The target is a Rieske domain-containing protein.

Target sequence: MGRHSVGSTQDFEPQKVKVLRVGGERIGVVFHEGKYYAWEDRCTHDDGPLGQGPLEGCQIECPRHGARFDIRTGRVMAPPAFTPLEIYQTEVDQDQVYVEIPD

Starting minibinder: MSAELLREAKRKIEEFKNAKSDKERARIFYELLKDMYEKGASLEEVKEVVKEMFESIDLADEAFEWFEEKVLTSDEALAKYIEKIKSAVQ

The predicted pose of the binder on its target:
Amino acid sequence: MGRHSVGSTQDFEPQKVKVLRVGGERIGVVFHEGKYYAWEDRCTHDDGPLGQGPLEGCQIECPRHGARFDIRTGRVMAPPAFTPLEIYQTEVDQDQVYVEIPD
Amino acid sequence: MSAELLREAKRKIEEFKNAKSDKERARIFYELLKDMYEKGASLEEVKEVVKEMFESIDLADEAFEWFEEKVLTSDEALAKYIEKIKSAVQ
């Protein structure tokens, strides 16, 4: 696990997903209700990107086939994905947002 | 539910449980829905089978609730959903 900066707290608007390449990983990051959530930006059904899909509260929807995931836990919230999304831990330290990603 | 429909549904659930990938699971799910729809299964029959299928892999209850609330509202909604996910097997 390695801690990676993904930007300043000032770079994030609520409910606006940022998609970043960090440590060789494509990740989605969002600020929602006082917390930062981060995930591997890959729908488990087809390996395609998620971050361009609708976000409703804590549920991100795959734009291709409508699979939904809880960004807090990775749990599948709608088919046709059936495997949980990988979730990364986040923290804030001195106005910087960090994500922990396997190295 | 007819005995034939029930036997085929049970076979698909077993295949789904034992599938090696989400692509395979999506294909099995699509094939189940398409077959039941074409054979005239009621929305209640589809509901019962899909619930059992999702339970076979301990899928979150919320995924089944979403399917029931958004897809099983009418035969037309089910047909549209089947068409929407058809590309998931291609």
């Amino acid at each position: 696990m390695g801690r990676h900066s993904v930007g300043s707290t000032q770079d994030f608007e609520p409910q606006k997903v940022k998609v970043l390449r960090v440590g060789g990983e494509r990740i989605g990051v969002v600020f929602h209700e006082g917390k930062y959530y981060a995930w591997e930006d890959r729908c488990t059904h087809d390996d395609g990107p998620l971050g361009q899909g609708p976000l409703e509260g804590c549920q991100i929807e795959c734009p291709r086939h409508g699979a939904r995931f809880d960004i807090r836990t990775g749990r599948v919230m709608a088919p046709p994905a059936f495997t949980p999304l990988e979730i990364y831990q986040t923290e804030v330290d001195q106005d910087q947002v960090y994500v922990e990603i396997p190295d | 539910m007819s005995a034939e429909l029930l036997r085929e549904a049970k076979r698909k659930i077993e295949e789904f449980k034992n599938a090696k990938s989400d692509k395979e699971r999506a294909r099995i799910f699509y094939e189940l829905l398409k077959d039941m729809y074409e054979k005239g299964a009621s929305l209640e029959e589809v509901k019962e089978v899909v619930k059992e299928m999702f339970e076979s892999i301990d899928l979150a209850d919320e995924a089944f609730e979403w399917f029931e609330e958004k897809v099983l509202t009418s035969d037309e909604a089910l047909a549209k959903y089947i068409e929407k996910i058809k590309s998931a097997v291609q």

All structures and outcomes here are computed predictions, not experimental measurements.

## Mutant 1

The starting design is the current lead. What happens when it receives the substitutions F16T and E62L?

Prediction: The pair is predicted to impair binding and is not kept. Leucine at 62, in helix 4, still rests against target M77 but cannot form glutamate's salt bridge to target R75. In helix 1, the small threonine loses F16's contact with target F82, as does binder F54. Either the charged or the aromatic loss could be responsible.

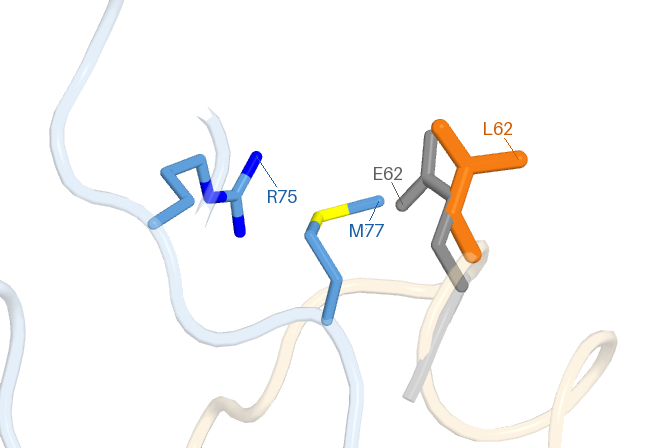
E62L beside target R75 and M77, with the old side chain in gray, the new one in orange and target residues in blue. In every panel, a dashed line is a polar contact in that particular model; the text follows the consensus of the predictions, so the two can differ.

## Mutant 2

How does the binder respond to A26M in helix 2 with I57E in helix 3?

Prediction: Predicted binding is greatly reduced, so the current lead stays. Binder A26 had grazed target H45, P80 and F82, while I57 lay against target F82. The mutant cannot be placed reliably on the target, leaving no new contacts to interpret. Crowding by methionine and a charge beside an aromatic ring are both possible causes.

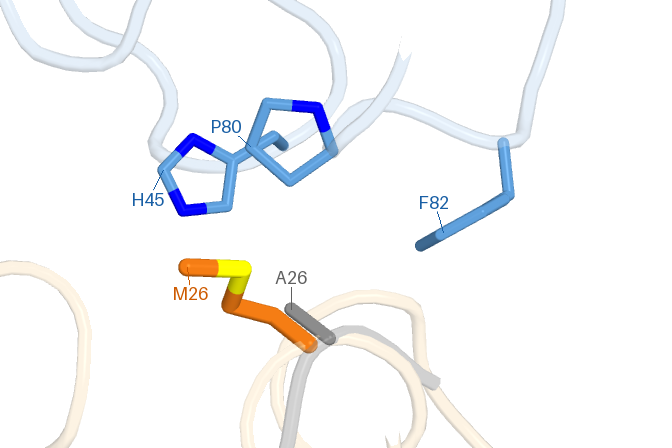
The site of A26M, with target H45, P80 and F82.

## Mutant 3

What does A63G do in helix 4?

Prediction: Predicted binding is essentially unchanged, and alanine is retained. Its methyl group sits against target M77, whereas glycine only skims target V76 through P79. Binder K84 also loses touch with target H65. Neither contact seems essential.

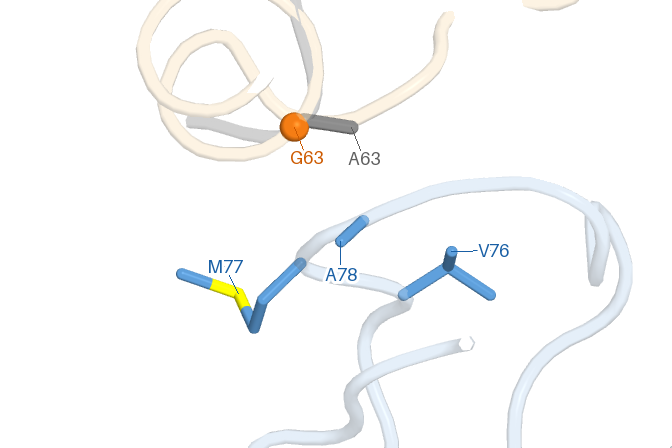
A63G near target V76, M77 and A78.

## Mutant 4

What if helix 4 instead carries A63I and F67H?

Prediction: Predicted affinity is about the same, and neither substitution is adopted. Isoleucine extends the contact from target M77 to V76, A78 and P79, while residue 67 only brushes target P79 before and after. Binder K23 and A88 gain contacts, but F54, I57 and L59 part from target P79, F82 and V76, respectively. The gains and losses may cancel.

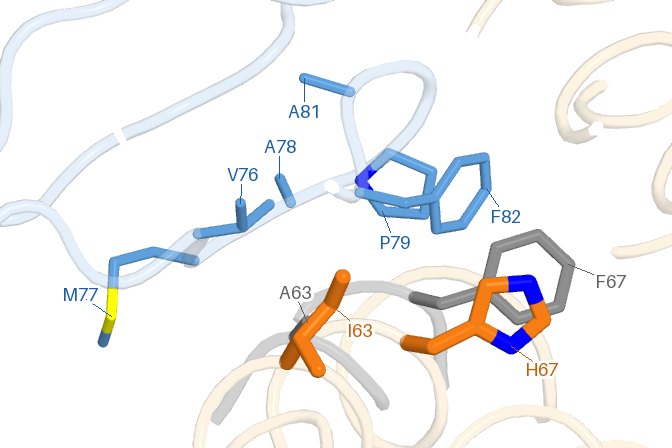
A63I and F67H with target V76, M77, A78, P79, A81 and F82.

## Mutant 5

What follows from D22E in helix 2 and F54A in helix 3?

Prediction: There is little change in predicted binding, and the current lead stands. Binder D22 hydrogen-bonds to target T83 and the backbone of F82 and T83. The longer glutamate instead forms a salt bridge with target R42 and touches T44 and T83, but nears the like-charged target D47. Alanine gives up F54's contacts with target P79 and F82, while binder F29 gains target P80 and F67 gains target P79, perhaps compensating.

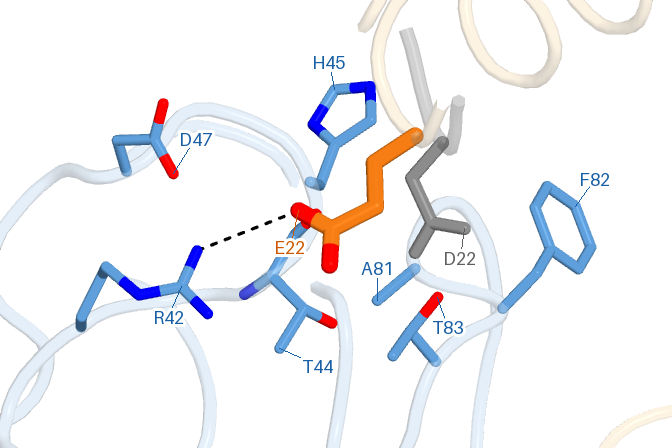
D22E among target R42, T44, H45, D47, A81, F82 and T83.

## Mutant 6

How do A26K and, in helix 5, Y81W affect the design?

Prediction: Predicted affinity is lower, and both are discarded. Where alanine made only slight contact, lysine lies against target H45 and hydrogen-bonds to its backbone. Tryptophan meets target P79 more fully than tyrosine did, and binder A88 reaches target H45. These added contacts do not explain the decline, though partly burying a charge could be costly.

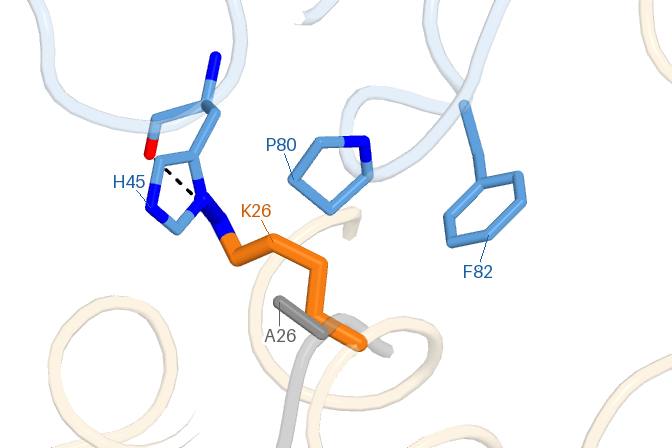
A26K beside target H45, P80 and F82.

## Mutant 7

What is the effect of R25Q in helix 2?

Prediction: Predicted binding holds about level, and the current lead keeps arginine. Both side chains lean on target F82, suggesting that this contact needs no positive charge.

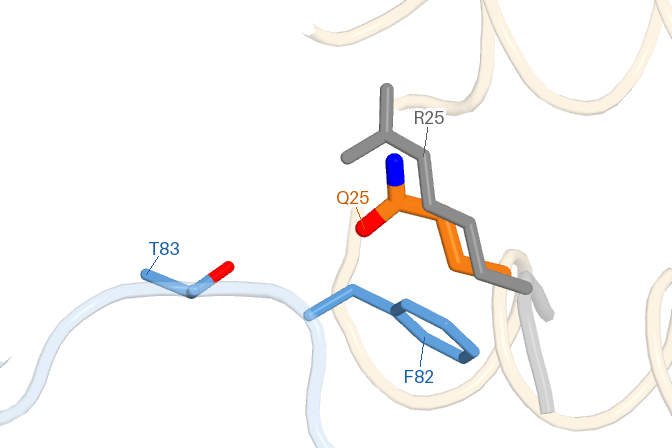
R25Q with target F82 and T83.

## Mutant 8

What happens with F16Y in helix 1 and F29L in helix 2?

Prediction: Together they are predicted to impair binding, and neither is kept. Tyrosine preserves the contact with target F82, but leucine scarcely reaches target P79 and F82, where the F29 ring rested. Binder K23 gains target D46, and K84 loses target H65. Aromatic faces pair well with proline and phenylalanine, so F29L is a plausible cause, although this mutant does not isolate it.

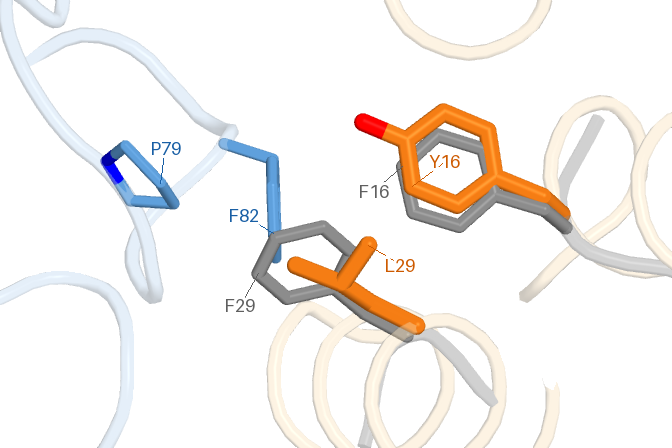
F29L and F16Y around target P79 and F82.

## Mutant 9

How does S87G in helix 5 fare?

Prediction: It leaves predicted affinity roughly unchanged and is not carried forward. Glycine lacks the hydroxyl that hydrogen-bonds to target H65 and hardly meets that residue. The bond apparently contributes little.

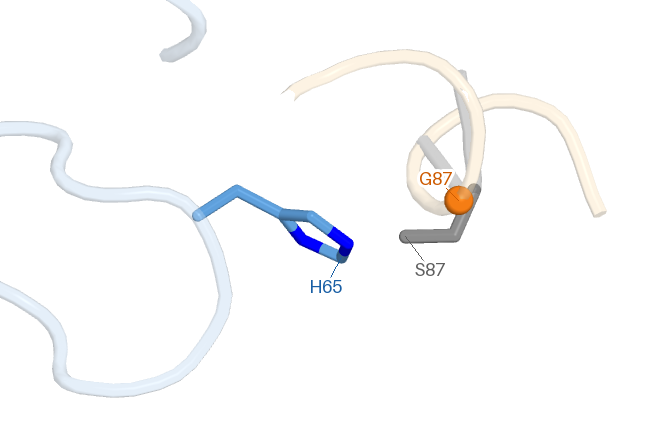
S87G next to target H65.

## Mutant 10

What does A26V do in helix 2?

Prediction: This substitution is predicted to improve binding greatly, and the mutant becomes the current lead. Like alanine, valine makes only glancing contact with target H45, P80 and F82 in this model. Binder F67 settles against target P79, while D22 loses its contact with target F82 and its bonds to the target backbone. These shifts do not readily explain so large a gain. A compact nonpolar group may fill the space better than alanine without the length of methionine or lysine.

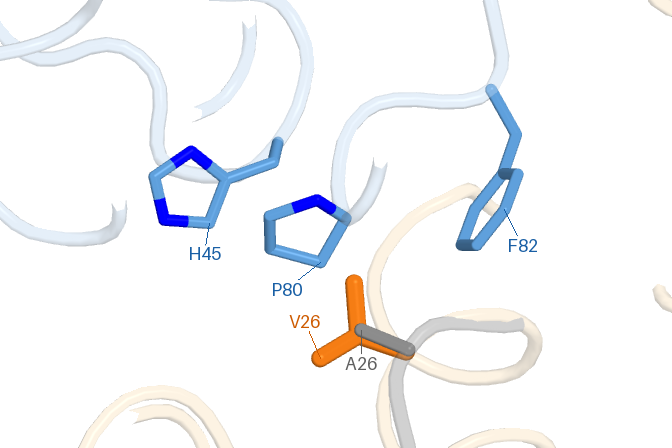
A26V facing target H45, P80 and F82.

## Mutant 11

With V26 in place, what comes of A63Y and, in helix 5, K84N?

Prediction: Predicted binding is reduced, and the pair is dropped. Tyrosine reaches beyond target V76 and M77 to A78, P79 and F82, and hydrogen-bonds to the backbone of target A81. Binder D22 regains its backbone bonds. However, binder F54 loses target P79 and F82, L59 loses target V76, and asparagine fails to keep K84's contact with target H65. The large ring may displace useful neighbors.

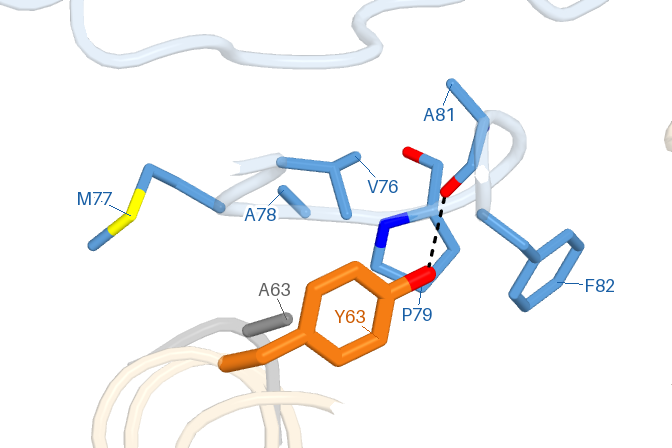
A63Y with target V76, M77, A78, P79, A81 and F82.

## Mutant 12

How do L59M and A60P, in the loop between helices 3 and 4, affect the design?

Prediction: Predicted affinity is higher, and both join V26 in the current lead. Methionine maintains leucine's contacts with target V76 and F82. Proline rests against target R75, which alanine only grazed, and may also stiffen the loop. Their individual contributions cannot be separated.

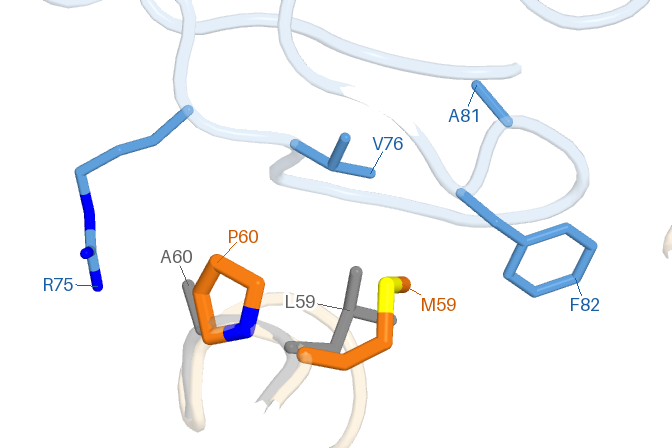
L59M and A60P near target R75, V76, A81 and F82.

## Mutant 13

What happens when the current lead takes on D22E and I57E?

Prediction: The combination is predicted to impair binding and is set aside. E22 keeps the hydrogen bond to target T83, adds bonds to the backbone of target F82 and T83, and lies along target A81 through T83. Binder R25, D58 and P60 also gain contacts, but E62 loses its salt bridge to target R75. Residue 57 still meets target F82, now as a charged side chain. That mismatch and the lost bridge may outweigh the gains.

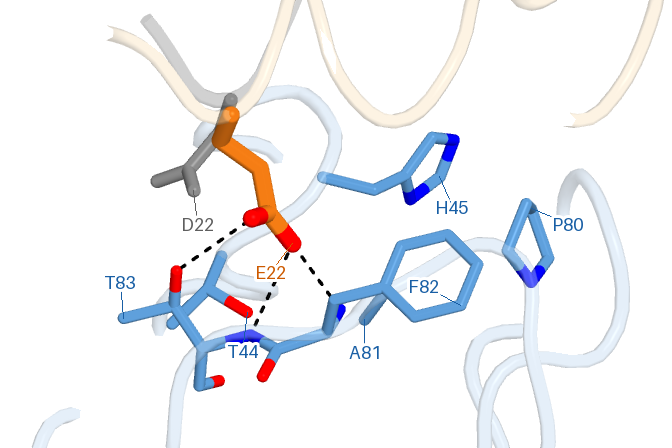
D22E beside target T44, H45, P80, A81, F82 and T83.

## Mutant 14

What does F29L do on its own?

Prediction: Predicted affinity is much lower, so F29 stays. Leucine loses target P79 and only skims target F82. Although binder D22 recovers its backbone bonds, the E62 salt bridge, the F67 contact with target P79 and the bond from the A88 backbone to target H65 all disappear. The broad ring at 29 seems to help seat the wider interface.

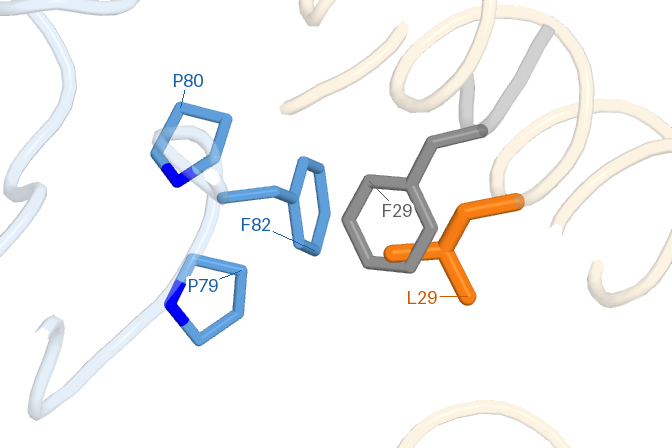
F29L with target P79, P80 and F82.

## Mutant 15

How does the binder respond to F16V in helix 1 with I85A in helix 5?

Prediction: Predicted binding is sharply reduced, and the current lead remains. Valine loses F16's contact with target F82, and alanine loses I85's light touch on target H65 and P80. Binder F54 and F67 leave target F82 and P79, respectively, and A88 loses its bond to target H65, while D22 regains its backbone bonds. As in mutant 1, removing the ring at 16 may loosen the cluster around target F82, but I85A could also contribute.

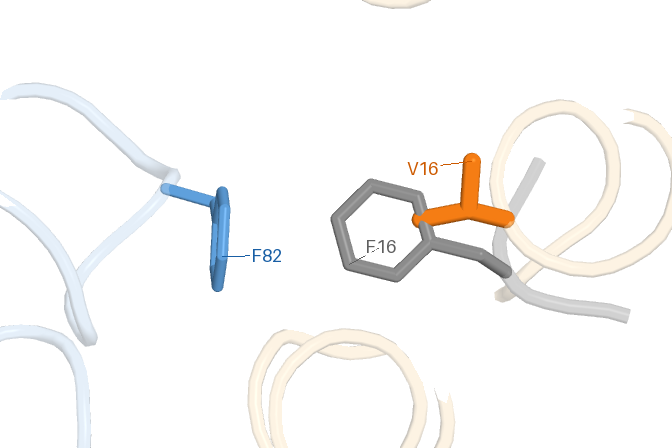
F16V near target F82.

## Mutant 16

What results from D22T in helix 2 and M59I in the loop?

Prediction: Predicted affinity is lower, and neither is adopted. Threonine trades the hydrogen bond to target T83 for contact with target H45. Isoleucine keeps target F82 but loses target V76, which binder P60 picks up, and binder I57 comes away from target F82. The lost bond or a poorer fit of the β-branched residue at 59 could account for the result.

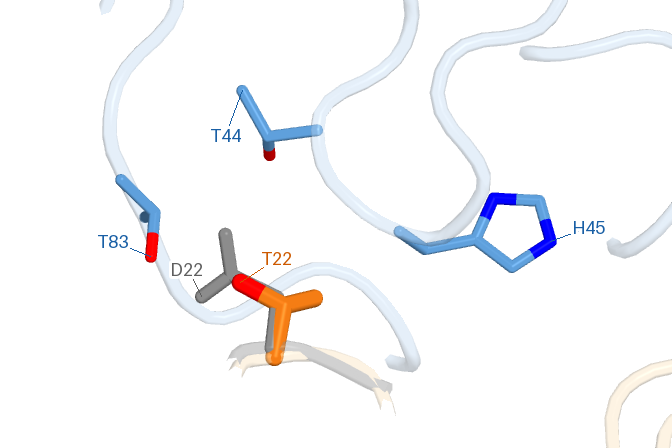
D22T with target T44, H45 and T83.

## What the predictions favor

The best design overall is mutant 12, carrying A26V, L59M and A60P. Its predicted binding is greatly improved over the start, and its interface is modelled with confidence.

Final sequence: MSAELLREAKRKIEEFKNAKSDKERVRIFYELLKDMYEKGASLEEVKEVVKEMFESIDMPDEAFEWFEEKVLTSDEALAKYIEKIKSAVQ

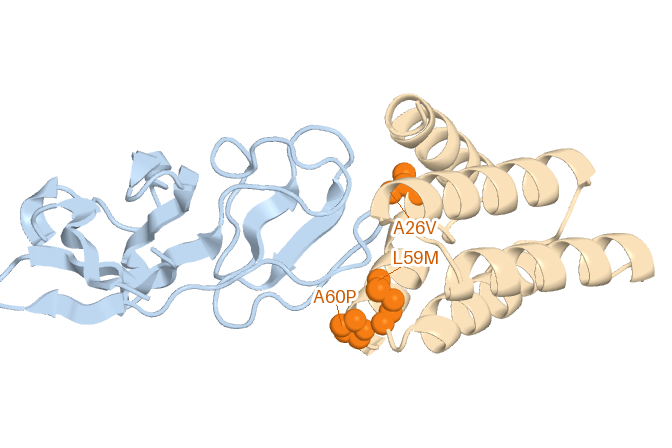
The whole final complex, with the target in pale blue, the binder in pale orange and the side chains changed by A26V, L59M and A60P as orange spheres.

The predictions favor a largely nonpolar cradle for target F82 and P79. Binder F16, R25, F29, F54, I57 and M59 surround target F82, while F29, F54, W66 and F67 meet target P79. The clearest preferences are phenylalanine at binder position 29 and a compact valine at 26, which nestles against target H45 and P80 in the final model.

Paired substitutions give more tentative support to an aromatic ring at binder position 16, a nonpolar residue at 57, methionine and proline at 59 and 60 beside target V76 and R75, and an acidic residue at 62 to pair with target R75. Binder D22 supplies a hydrogen bond to target T83. Binder positions 25 and 87 tolerate the changes tried, as does 54 when D22E accompanies it.

The predictions argue against replacing the F29 ring with leucine and, less directly, against shrinking F16 or placing a long side chain at 26, a charge at 57 or a bulky ring at 63. Extra contacts alone do not ensure higher predicted affinity, especially when they disturb the fit around target P79 and F82.